Target, an EfeO-type cupredoxin-like domain-containing protein from Azospirillum: MSAAASPTLAGDDPSFIIEFNDGTMSPQRLEVPADTRFELRLVNKGRTPAEFESLPLRKEKVLAPESESFMVIKGLDPGEYPFFDDFHPEAPPAVLVAK
Starting binder, an antibody Fv with heavy (H:) and light (L:) chains, each numbered sequentially from its first residue: VH: EVQLVQSGPEVKKPGASIKVSCRASGYTFTDYAMTWVRQAPGQGLEWMGWILPLIDYTNSAQKFQGRVTMTTDTSTSTAYMEVRSLRSDDTAVYYCARRKLGFRGLDGLDYWGQGTLVTVSS VL: DIVMTQSPLSLPVTLGQPASISCRSSRGLYSPFRGNGLNWFQQRPGQSPRRLIHNASIRSSGVPDRFSGSGSRTDFTLKISRVEAEDVGVYYCMQNFGQPITFGQGTKVEIK

This is the structural model for those sequences.
């Protein structure tokens, strides 16, 4: 390892996890820091596809069954940012809460 | 311009299989699901299933599970649908149609192929 | 599966007169994030289906403004304000709210 690189500096962004499971999303309410860059990890534990889709964030990502992915979110104004799983339209939406 | 061009008509005997192709152009193939719908002579539209090329995931109607296989070749932007163990009541026009992923209220089978007549007779 | 029921199944019409087709779903198709998952298609004799309306009321590109859609939740209507000879064909409603997607039985429109 180069003496110049710090693992803490390279991975300092806060990281949050959303799990999908065949029509459920956990947590339903996720608090994230406002005005802060963070990583959002998306984990599909289900046997069907899932999708993170948020209209106010203008973000979407399709997840294969039993897969993981991530996205980086650049500084959100304080507020609520609902998201839903387009492959499971009867599922209740969840929300990111930036504080 | 978006186009979905299907393979030509075929005549098959009972017990054979058929593989219908649907070549897509004019859009990013992996941004859309490809849906298969059939129409028996004089009848309505019957959903068969769909494939998501982005993740190679398929879902088919229960009546077709076990005898229908859907695949894609993303290098040629082509979807395929195969029906095995054909019966005379599988005689129909088979359509491909695309469905946009993830965009609310504006998607749903917006472009259709020209249809492929498959006739199953002894 | 969500059952889509059209009425009438046969609709003889007079040129220049209005026409109306009803579609009812076995459950609600509305979501605050998706709108109404209800679509209308026209199939002229010998042709592929063509989408006319999506989200219950939004006309697709290139569709004449004599076609309009209305309704919500379980009850939907397609209207043709002034029927033209080219409007002959079978009209289908379709829901894309749930899986699997499902179609109504079709309404055959013909000039009497």
């Amino acid at each position: 390892m180069s003496a110049a690189a710090s693992p803490t500096l390279a991975g300092d962004d806060p990281s949050f996890i959303i799990e999908f499971n065949d029509g459920t999303m956990s947590p339903q309410r996720l608090e994230v820091p406002a005005d802060t860059r963070f990583e959002l990890r998306l984990v599909n534990k289900g046997r069907t596809p899932a999708e993170f889709e948020s209209l106010p964030l203008r973000k979407e990502k399709v997840l294969a069954p039993e897969s993981e992915s991530f996205m980086v979110i650049k500084g959100l104004d304080p507020g609520e940012y609902p998201f839903f799983d387009d492959f499971h339209p009867e599922a209740p939406p969840a929300v990111l809460v930036a504080k | 311009e978006v186009q979905l061009v299907q393979s030509g008509p075929e005549v098959k005997k009972p017990g054979a299989s058929i593989k219908v192709s649907c070549r897509a152009s004019g859009y990013t193939f992996t941004d859309y699901a490809m849906t298969w719908v059939r129409q028996a002579p004089g009848q309505g539209l019957e959903w068969m299933g769909w494939i998501l090329p982005l993740i190679d995931y398929t879902n088919s109607a229960q009546k077709f599970q076990g005898r229908v296989t859907m695949t894609t070749d993303t290098s040629t932007s082509t979807a395929y649908m195969e029906v095995r163990s054909l019966r005379s009541d599988d005689t129909a026009v088979y359509y491909c149609a695309r469905r946009k992923l993830g965009f609310r209220g504006l998607d749903g089978l917006d472009y259709w192929g020209q249809g492929t007549l498959v006739t199953v007779s002894s | 599966d969500i059952v889509m029921t059209q009425s009438p199944l046969s609709l003889p019409v007079t040129l220049g007169q209005p026409a109306s087709i009803s579609c009812r779903s076995s459950r609600g198709l509305y979501s605050p994030f998706r709108g109404n998952g209800l679509n209308w298609f026209q199939q002229r004799p010998g042709q592929s289906p063509r989408r006319l309306i999506h989200n219950a009321s939004i006309r697709s590109s290139g569709v004449p403004d004599r076609f309009s859609g209305s309704g919500s939740r379980t009850d939907f209507t397609l209207k043709i304000s002034r029927v033209e000879a080219e409007d002959v064909g079978v009209y289908y409603c379709m829901q894309n709210f749930g899986q699997p997607i499902t179609f109504g039985q079709g309404t055959k429109v013909e000039i009497k």

Every structure described here is a computed model, and every stated effect on binding comes from a computed interface score rather than from an experiment.

## Candidate 1: CDR-H3 and CDR-L1

This candidate carries two substitutions: F to H at position H:103, in CDR-H3, and R to Q at position L:34, in CDR-L1. The starting binder has no reliable modelled pose, so we cannot say what either old residue touches.

For binding to the target, the pair is predicted to be beneficial, and both substitutions enter the baseline. In the new model, the backbone of H:H103 hydrogen-bonds to target D86. L:Q34 lies against target F84, D86 and P89, and its side chain hydrogen-bonds to D86. Glutamine, polar but uncharged, plausibly suits this mixed surface, though the two effects cannot be separated.

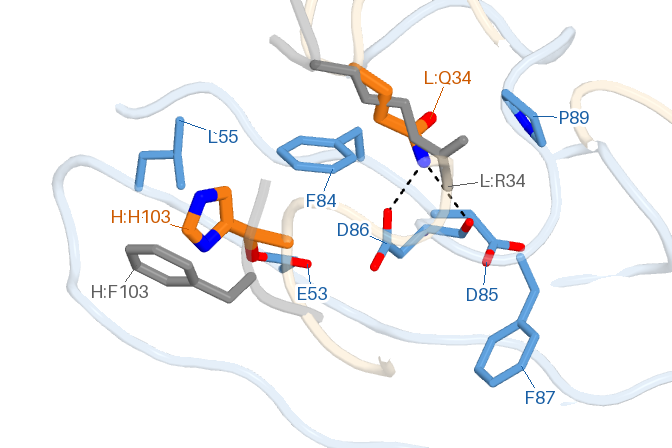
Close-up of F to H at position H:103 and R to Q at position L:34, with the old side chains in gray, the new ones in orange, and target residues including F84, D86 and P89 in blue. Throughout, dashed lines are the polar contacts of just the one model drawn; the text counts only contacts that most of the models share.

## Candidate 2: CDR-L1

The substitution is S to F at position L:31. In the baseline, this small CDR-L1 serine sits against target P89.

The L:S31F variant is predicted to be a weaker binder than the baseline, so serine stays. The model no longer gives a reliable pose, and no new contacts can be read from it. One inference is that the large phenylalanine ring is too bulky for this spot.

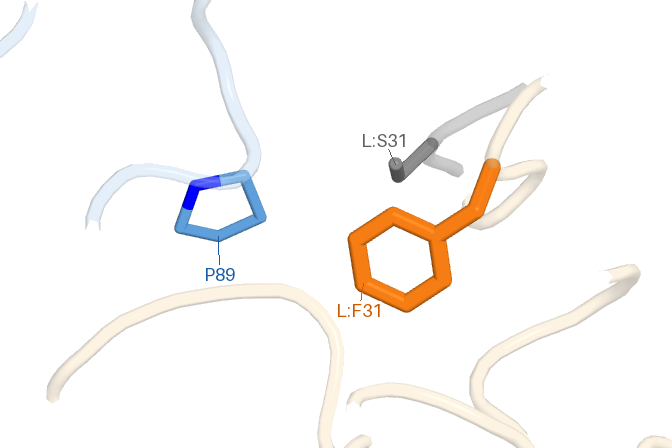
Close-up of S to F at position L:31, with target P89.

## Candidate 3: CDR-L1 again

The same serine, still resting against target P89, now changes from S to A at position L:31.

Predicted binding strength for the L:S31A variant is higher than for the baseline, and alanine is carried forward. L:A31 keeps the contact with P89, and its neighbor L:P32 now reaches target P93. The backbone hydrogen bond from H:H103 to D86 disappears, so the gain is not a simple matter of adding contacts. A small, nonpolar side chain probably suits the proline surface.

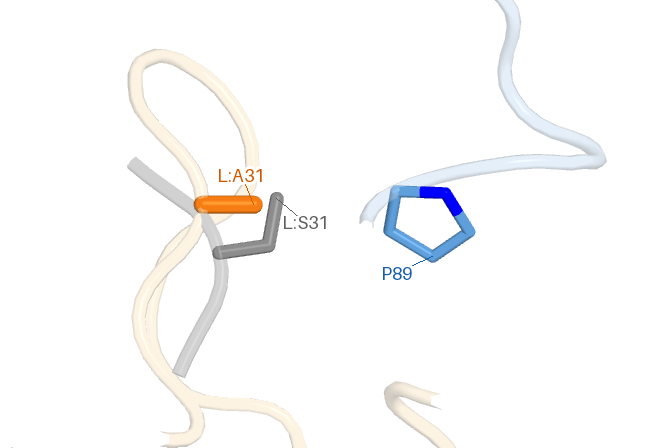
Close-up of S to A at position L:31, with target P89.

## Candidate 4: CDR-H2

The substitution is Y to M at position H:57. The CDR-H2 tyrosine lies against target T48, P49 and P65.

For binding to the target, H:Y57M is predicted to be strongly harmful, and tyrosine is kept. The reliable pose is lost, so the fate of each contact is unknown. Methionine is also fairly large and greasy, which suggests that the missing feature is the aromatic ring.

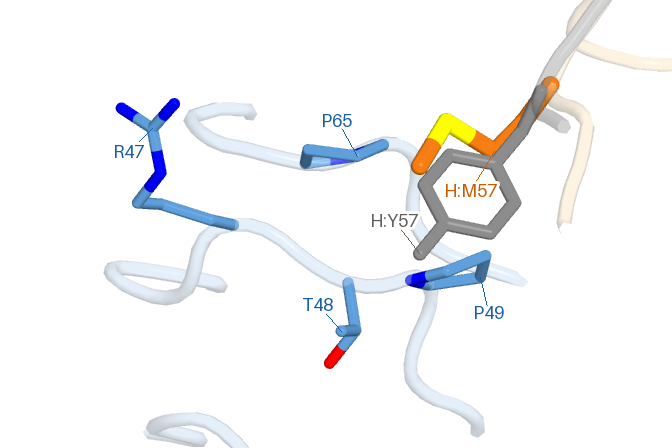
Close-up of Y to M at position H:57, with target R47, T48, P49 and P65.

## Candidate 5: CDR-H2, a change of shape

The substitution is L to I at position H:52. This CDR-H2 leucine touches target P49 and F87.

The H:L52I variant is predicted to be a stronger binder than the baseline, and isoleucine is carried forward. It touches the same two target residues, so the listed contacts do not explain the gain. Leucine and isoleucine are equally large but branch differently, and a better fit in shape is a possible reason.

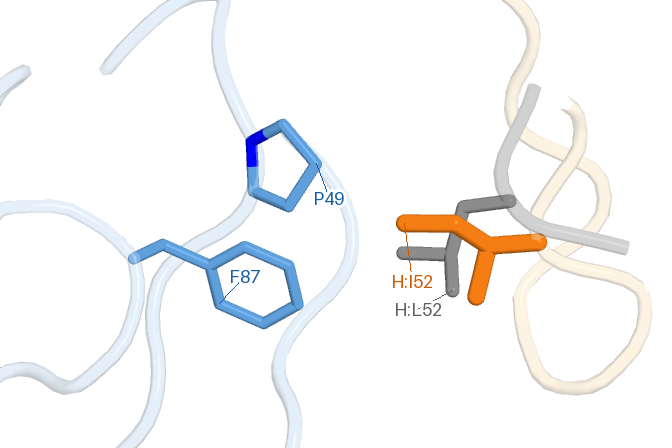
Close-up of L to I at position H:52, with target P49 and F87.

## Candidate 6: CDR-H2 with CDR-L1

Two substitutions come together: Y to M at position H:57 and R to Y at position L:27. H:Y57 now rests against target P49 and P65, while L:R27, in CDR-L1, makes only marginal contact with target E90.

Predicted binding strength for this double variant is far lower than for the baseline, and neither substitution is kept. Again no reliable pose remains. The loss of the ring at H:57 is the likelier cause, since the same change was costly alone in an earlier baseline. What L:R27Y contributes is unresolved.

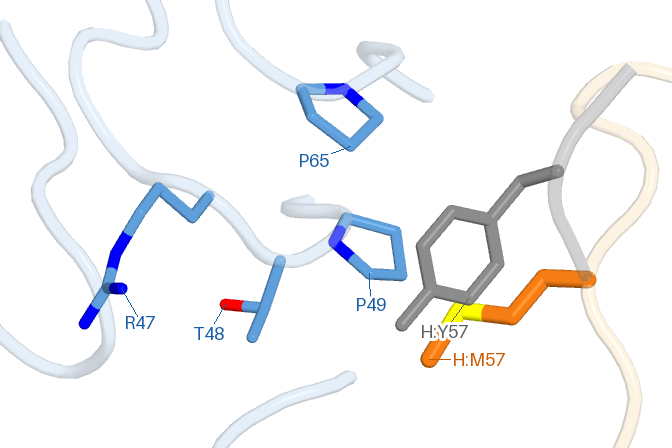
Close-up of Y to M at position H:57, with target R47, T48, P49 and P65.

## Candidate 7: CDR-H2, a branched side chain

The substitution is Y to I at position H:57, where the tyrosine lies against target P49 and P65.

For binding to the target, H:Y57I is predicted to be strongly harmful, and tyrosine stays. The pose is again unreliable. Isoleucine is hydrophobic but has no ring, so the result fits the idea that hydrophobicity alone does not satisfy this site.

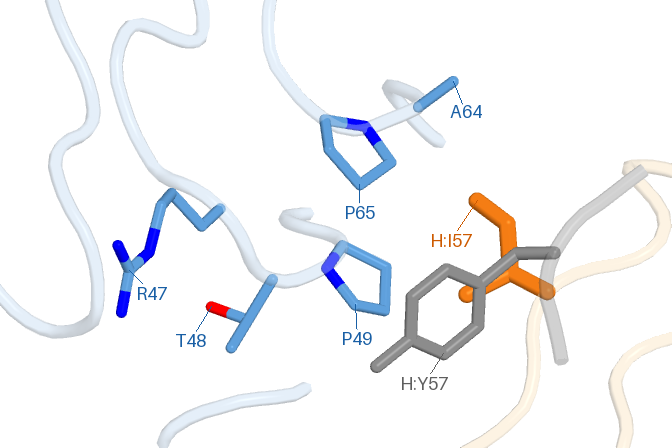
Close-up of Y to I at position H:57, with target R47, T48, P49, A64 and P65.

## Candidate 8: CDR-H3

The substitution is G to R at position H:105. The CDR-H3 glycine is only marginally in contact with target D86.

The H:G105R variant is predicted to be about the same as the baseline in binding, and glycine is retained. A positive charge near an acidic residue might look promising, yet H:R105 settles into no lasting contact with the target. Elsewhere, H:I52 loses its contact with P49. The absence of a stable partner for the arginine may be why nothing is gained.

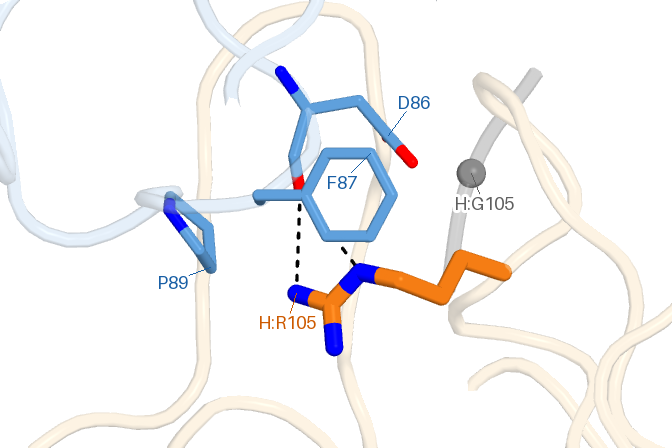
Close-up of G to R at position H:105, the old binder laid onto the new pose, with target D86, F87 and P89.

## Candidate 9: CDR-L2

The substitution is S to D at position L:60. This CDR-L2 serine has no lasting contact with the target.

Predicted binding strength for the L:S60D variant is about level with the baseline, and serine is retained. The aspartate has no lasting contact either. A position away from the interface would be expected to tolerate such a change.

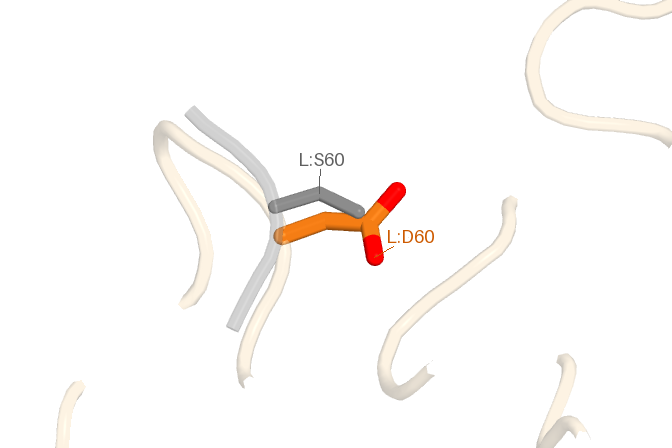
Close-up of S to D at position L:60, where no target residue is close enough to be drawn.

## Candidate 10: CDR-H3 with CDR-L3

Two substitutions come together: D to N at position H:107, in CDR-H3, and I to D at position L:101, in CDR-L3. Neither old residue has a lasting contact with the target.

For binding to the target, the pair is predicted to be beneficial, and both substitutions are carried forward. Neither new residue makes lasting contact, and the backbone hydrogen bond from H:G102 to target E51 is lost. The contacts therefore do not explain the gain, nor can it be assigned to one substitution.

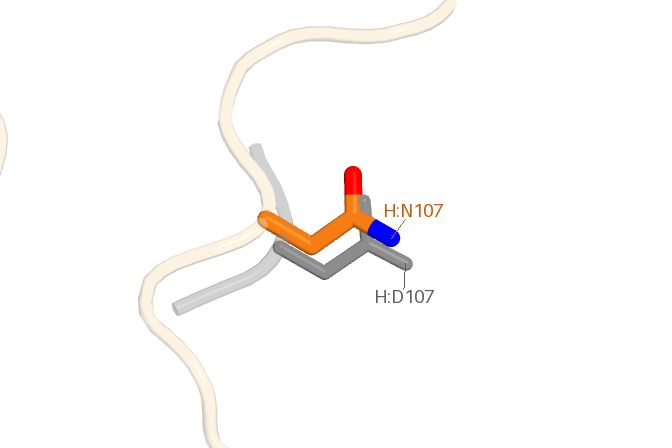
Close-up of D to N at position H:107, where no target residue is close enough to be drawn.

## Candidate 11: CDR-H3, two positions

The substitutions are K to P at position H:100 and G to R at position H:105. H:K100 has no lasting target contact, while the backbone of H:G105 now hydrogen-bonds to target D86.

This double variant is predicted to be a weaker binder than the baseline, and neither substitution is kept. The side chain of H:R105 does engage the target, hydrogen-bonding to the backbone of D86 and lying against D86 and P89. However, the backbone hydrogen bond from H:R104 to E53 is lost. Rigid proline may disturb the loop, but the pair leaves the cause open.

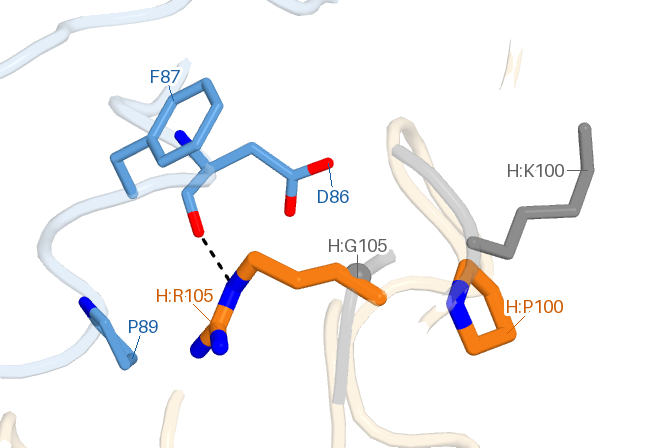
Close-up of G to R at position H:105 and K to P at position H:100, with target D86, F87 and P89.

## Candidate 12: the start of CDR-H3

The substitution is R to L at position H:99. The arginine has no lasting contact with the target.

Predicted binding strength for the H:R99L variant is lower than for the baseline, and arginine stays. Leucine makes no lasting contact either, so direct contacts do not explain the loss. The target surface here is rich in acidic residues, and losing a positive charge nearby is one possible reason.

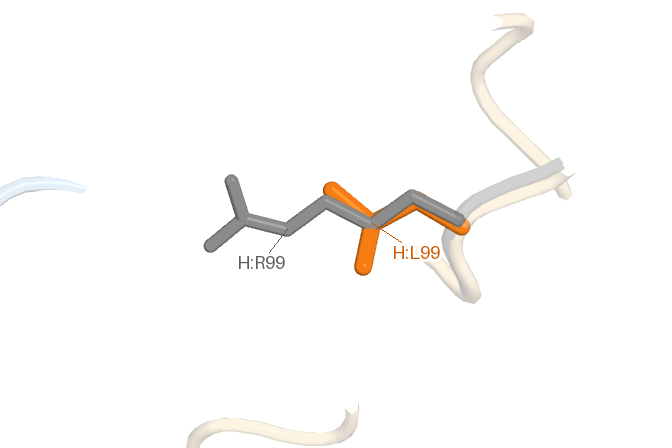
Close-up of R to L at position H:99, where no target residue is close enough to be drawn.

## Candidate 13: CDR-H2, two positions

The substitutions are L to F at position H:54 and Y to T at position H:57. H:L54 sits against target V62, and H:Y57 against P49 and P65.

For binding to the target, the pair is predicted to be strongly harmful, and neither substitution is kept. Both new residues still touch the same target residues as before. Around them, H:I55 loses P49 and V62, and the backbone of H:R104 loses its hydrogen bond to E53. Threonine's small, ringless side chain probably fills the tyrosine's place poorly, but the share due to H:L54F is unknown.

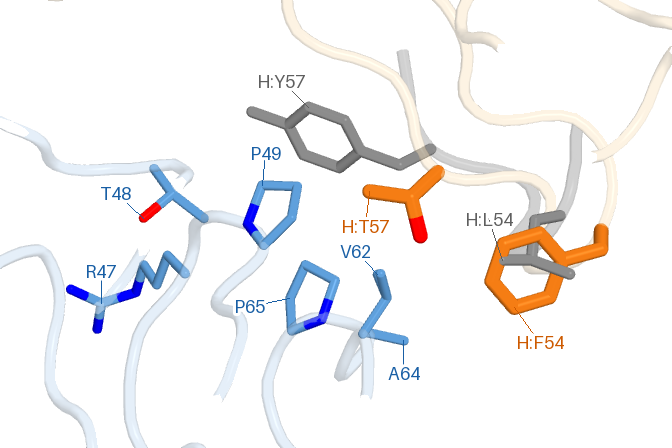
Close-up of Y to T at position H:57 and L to F at position H:54, with target R47, T48, P49, V62, A64 and P65.

## Candidate 14: CDR-H3 with CDR-L1

The substitutions are H to R at position H:103 and A to Y at position L:31. The backbone of H:H103 now hydrogen-bonds to target E53 and E60, and its side chain also bonds to E60. L:A31 touches P89.

This double variant is predicted to be a far weaker binder than the baseline, and neither substitution is kept. H:R103 retains the backbone bonds but not the side-chain one. L:Y31 touches P89 and E90, and H:G102 gains a backbone bond to E51. Meanwhile H:L101 loses F87, H:L106 loses P89, and the backbone of H:G105 loses D86. Tyrosine's bulk may push the chains out of place, though the pair does not prove it.

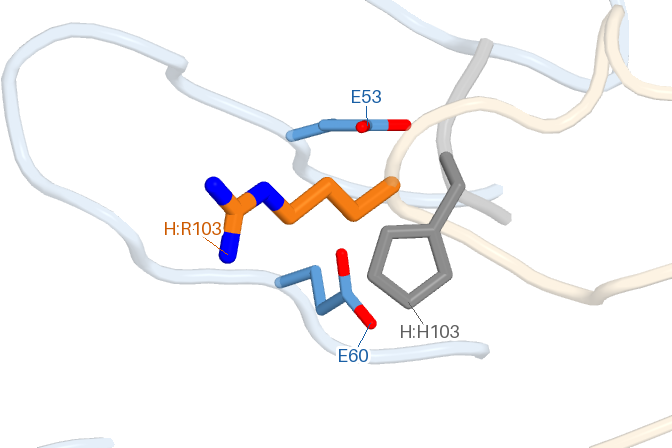
Close-up of H to R at position H:103, with target E53 and E60.

## Candidate 15: CDR-L1 with CDR-L3

The substitutions are R to M at position L:27 and F to L at position L:97. L:R27 is only marginally in contact with target E90, while L:F97, in CDR-L3, lies against P89 and E90.

Predicted binding strength for this double variant is lower than for the baseline, and neither substitution is kept. L:M27 has no lasting contact, and L:L97 touches only P89. L:P32 also loses P93, and the side chain of L:Q34 loses its hydrogen bond to the backbone of D86. Leucine's smaller, ringless side chain may cover the target less well, but the two changes are not separated.

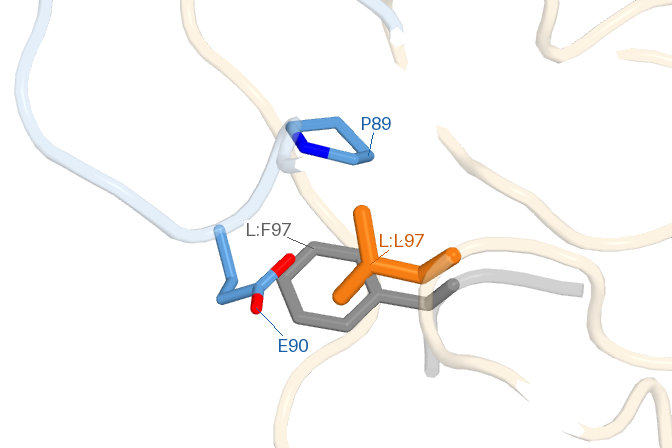
Close-up of F to L at position L:97, with target P89 and E90.

## The best design

The best design is candidate 10, which combines H:H103, H:I52, H:N107, L:Q34, L:A31 and L:D101. It is predicted to bind far better than the starting binder, and its modelled pose is confident.

Final binder sequence: VH: EVQLVQSGPEVKKPGASIKVSCRASGYTFTDYAMTWVRQAPGQGLEWMGWIIPLIDYTNSAQKFQGRVTMTTDTSTSTAYMEVRSLRSDDTAVYYCARRKLGHRGLNGLDYWGQGTLVTVSS VL: DIVMTQSPLSLPVTLGQPASISCRSSRGLYAPFQGNGLNWFQQRPGQSPRRLIHNASIRSSGVPDRFSGSGSRTDFTLKISRVEAEDVGVYYCMQNFGQPDTFGQGTKVEIK

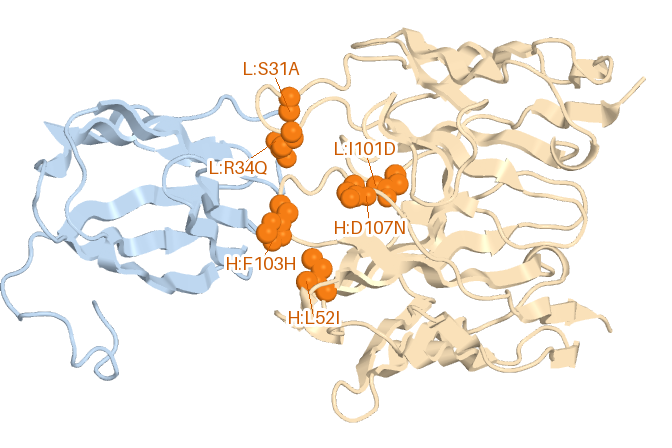
The whole final complex, with the target in pale blue, the binder in pale orange, and the side chains that differ from the start as orange spheres.

## What this target wants from a binder

The predictions favor a hydrophobic CDR-H2 with an aromatic anchor. Tyrosine at H:57, against target P49 and P65, is the clearest requirement: methionine and isoleucine each fare far worse alone, as does threonine alongside H:L54F. Isoleucine is favored over leucine at H:52, facing P49 and F87. H:L54 and H:I55 add greasy contacts around V62.

In CDR-H3, the backbones of H:H103, H:R104 and H:G105 hydrogen-bond to acidic target residues E53, E60 and D86. Preserving that loop appears wiser than adding charge: arginine at H:105 brings no predicted gain alone, and arginine at H:103 appears only in a far weaker pair.

On the light chain, the predictions favor a small residue at L:31, beside P89. Alanine improves on serine, phenylalanine is worse, and tyrosine appears in a failing pair. Glutamine at L:34 can both pack and hydrogen-bond near D86, and an aromatic residue at L:97 is tentatively preferred.

Finally, distance from the target does not guarantee neutrality. L:S60D changes little, but H:R99L is predicted to weaken binding, and H:D107N with L:I101D to improve it, all without direct contacts that explain why.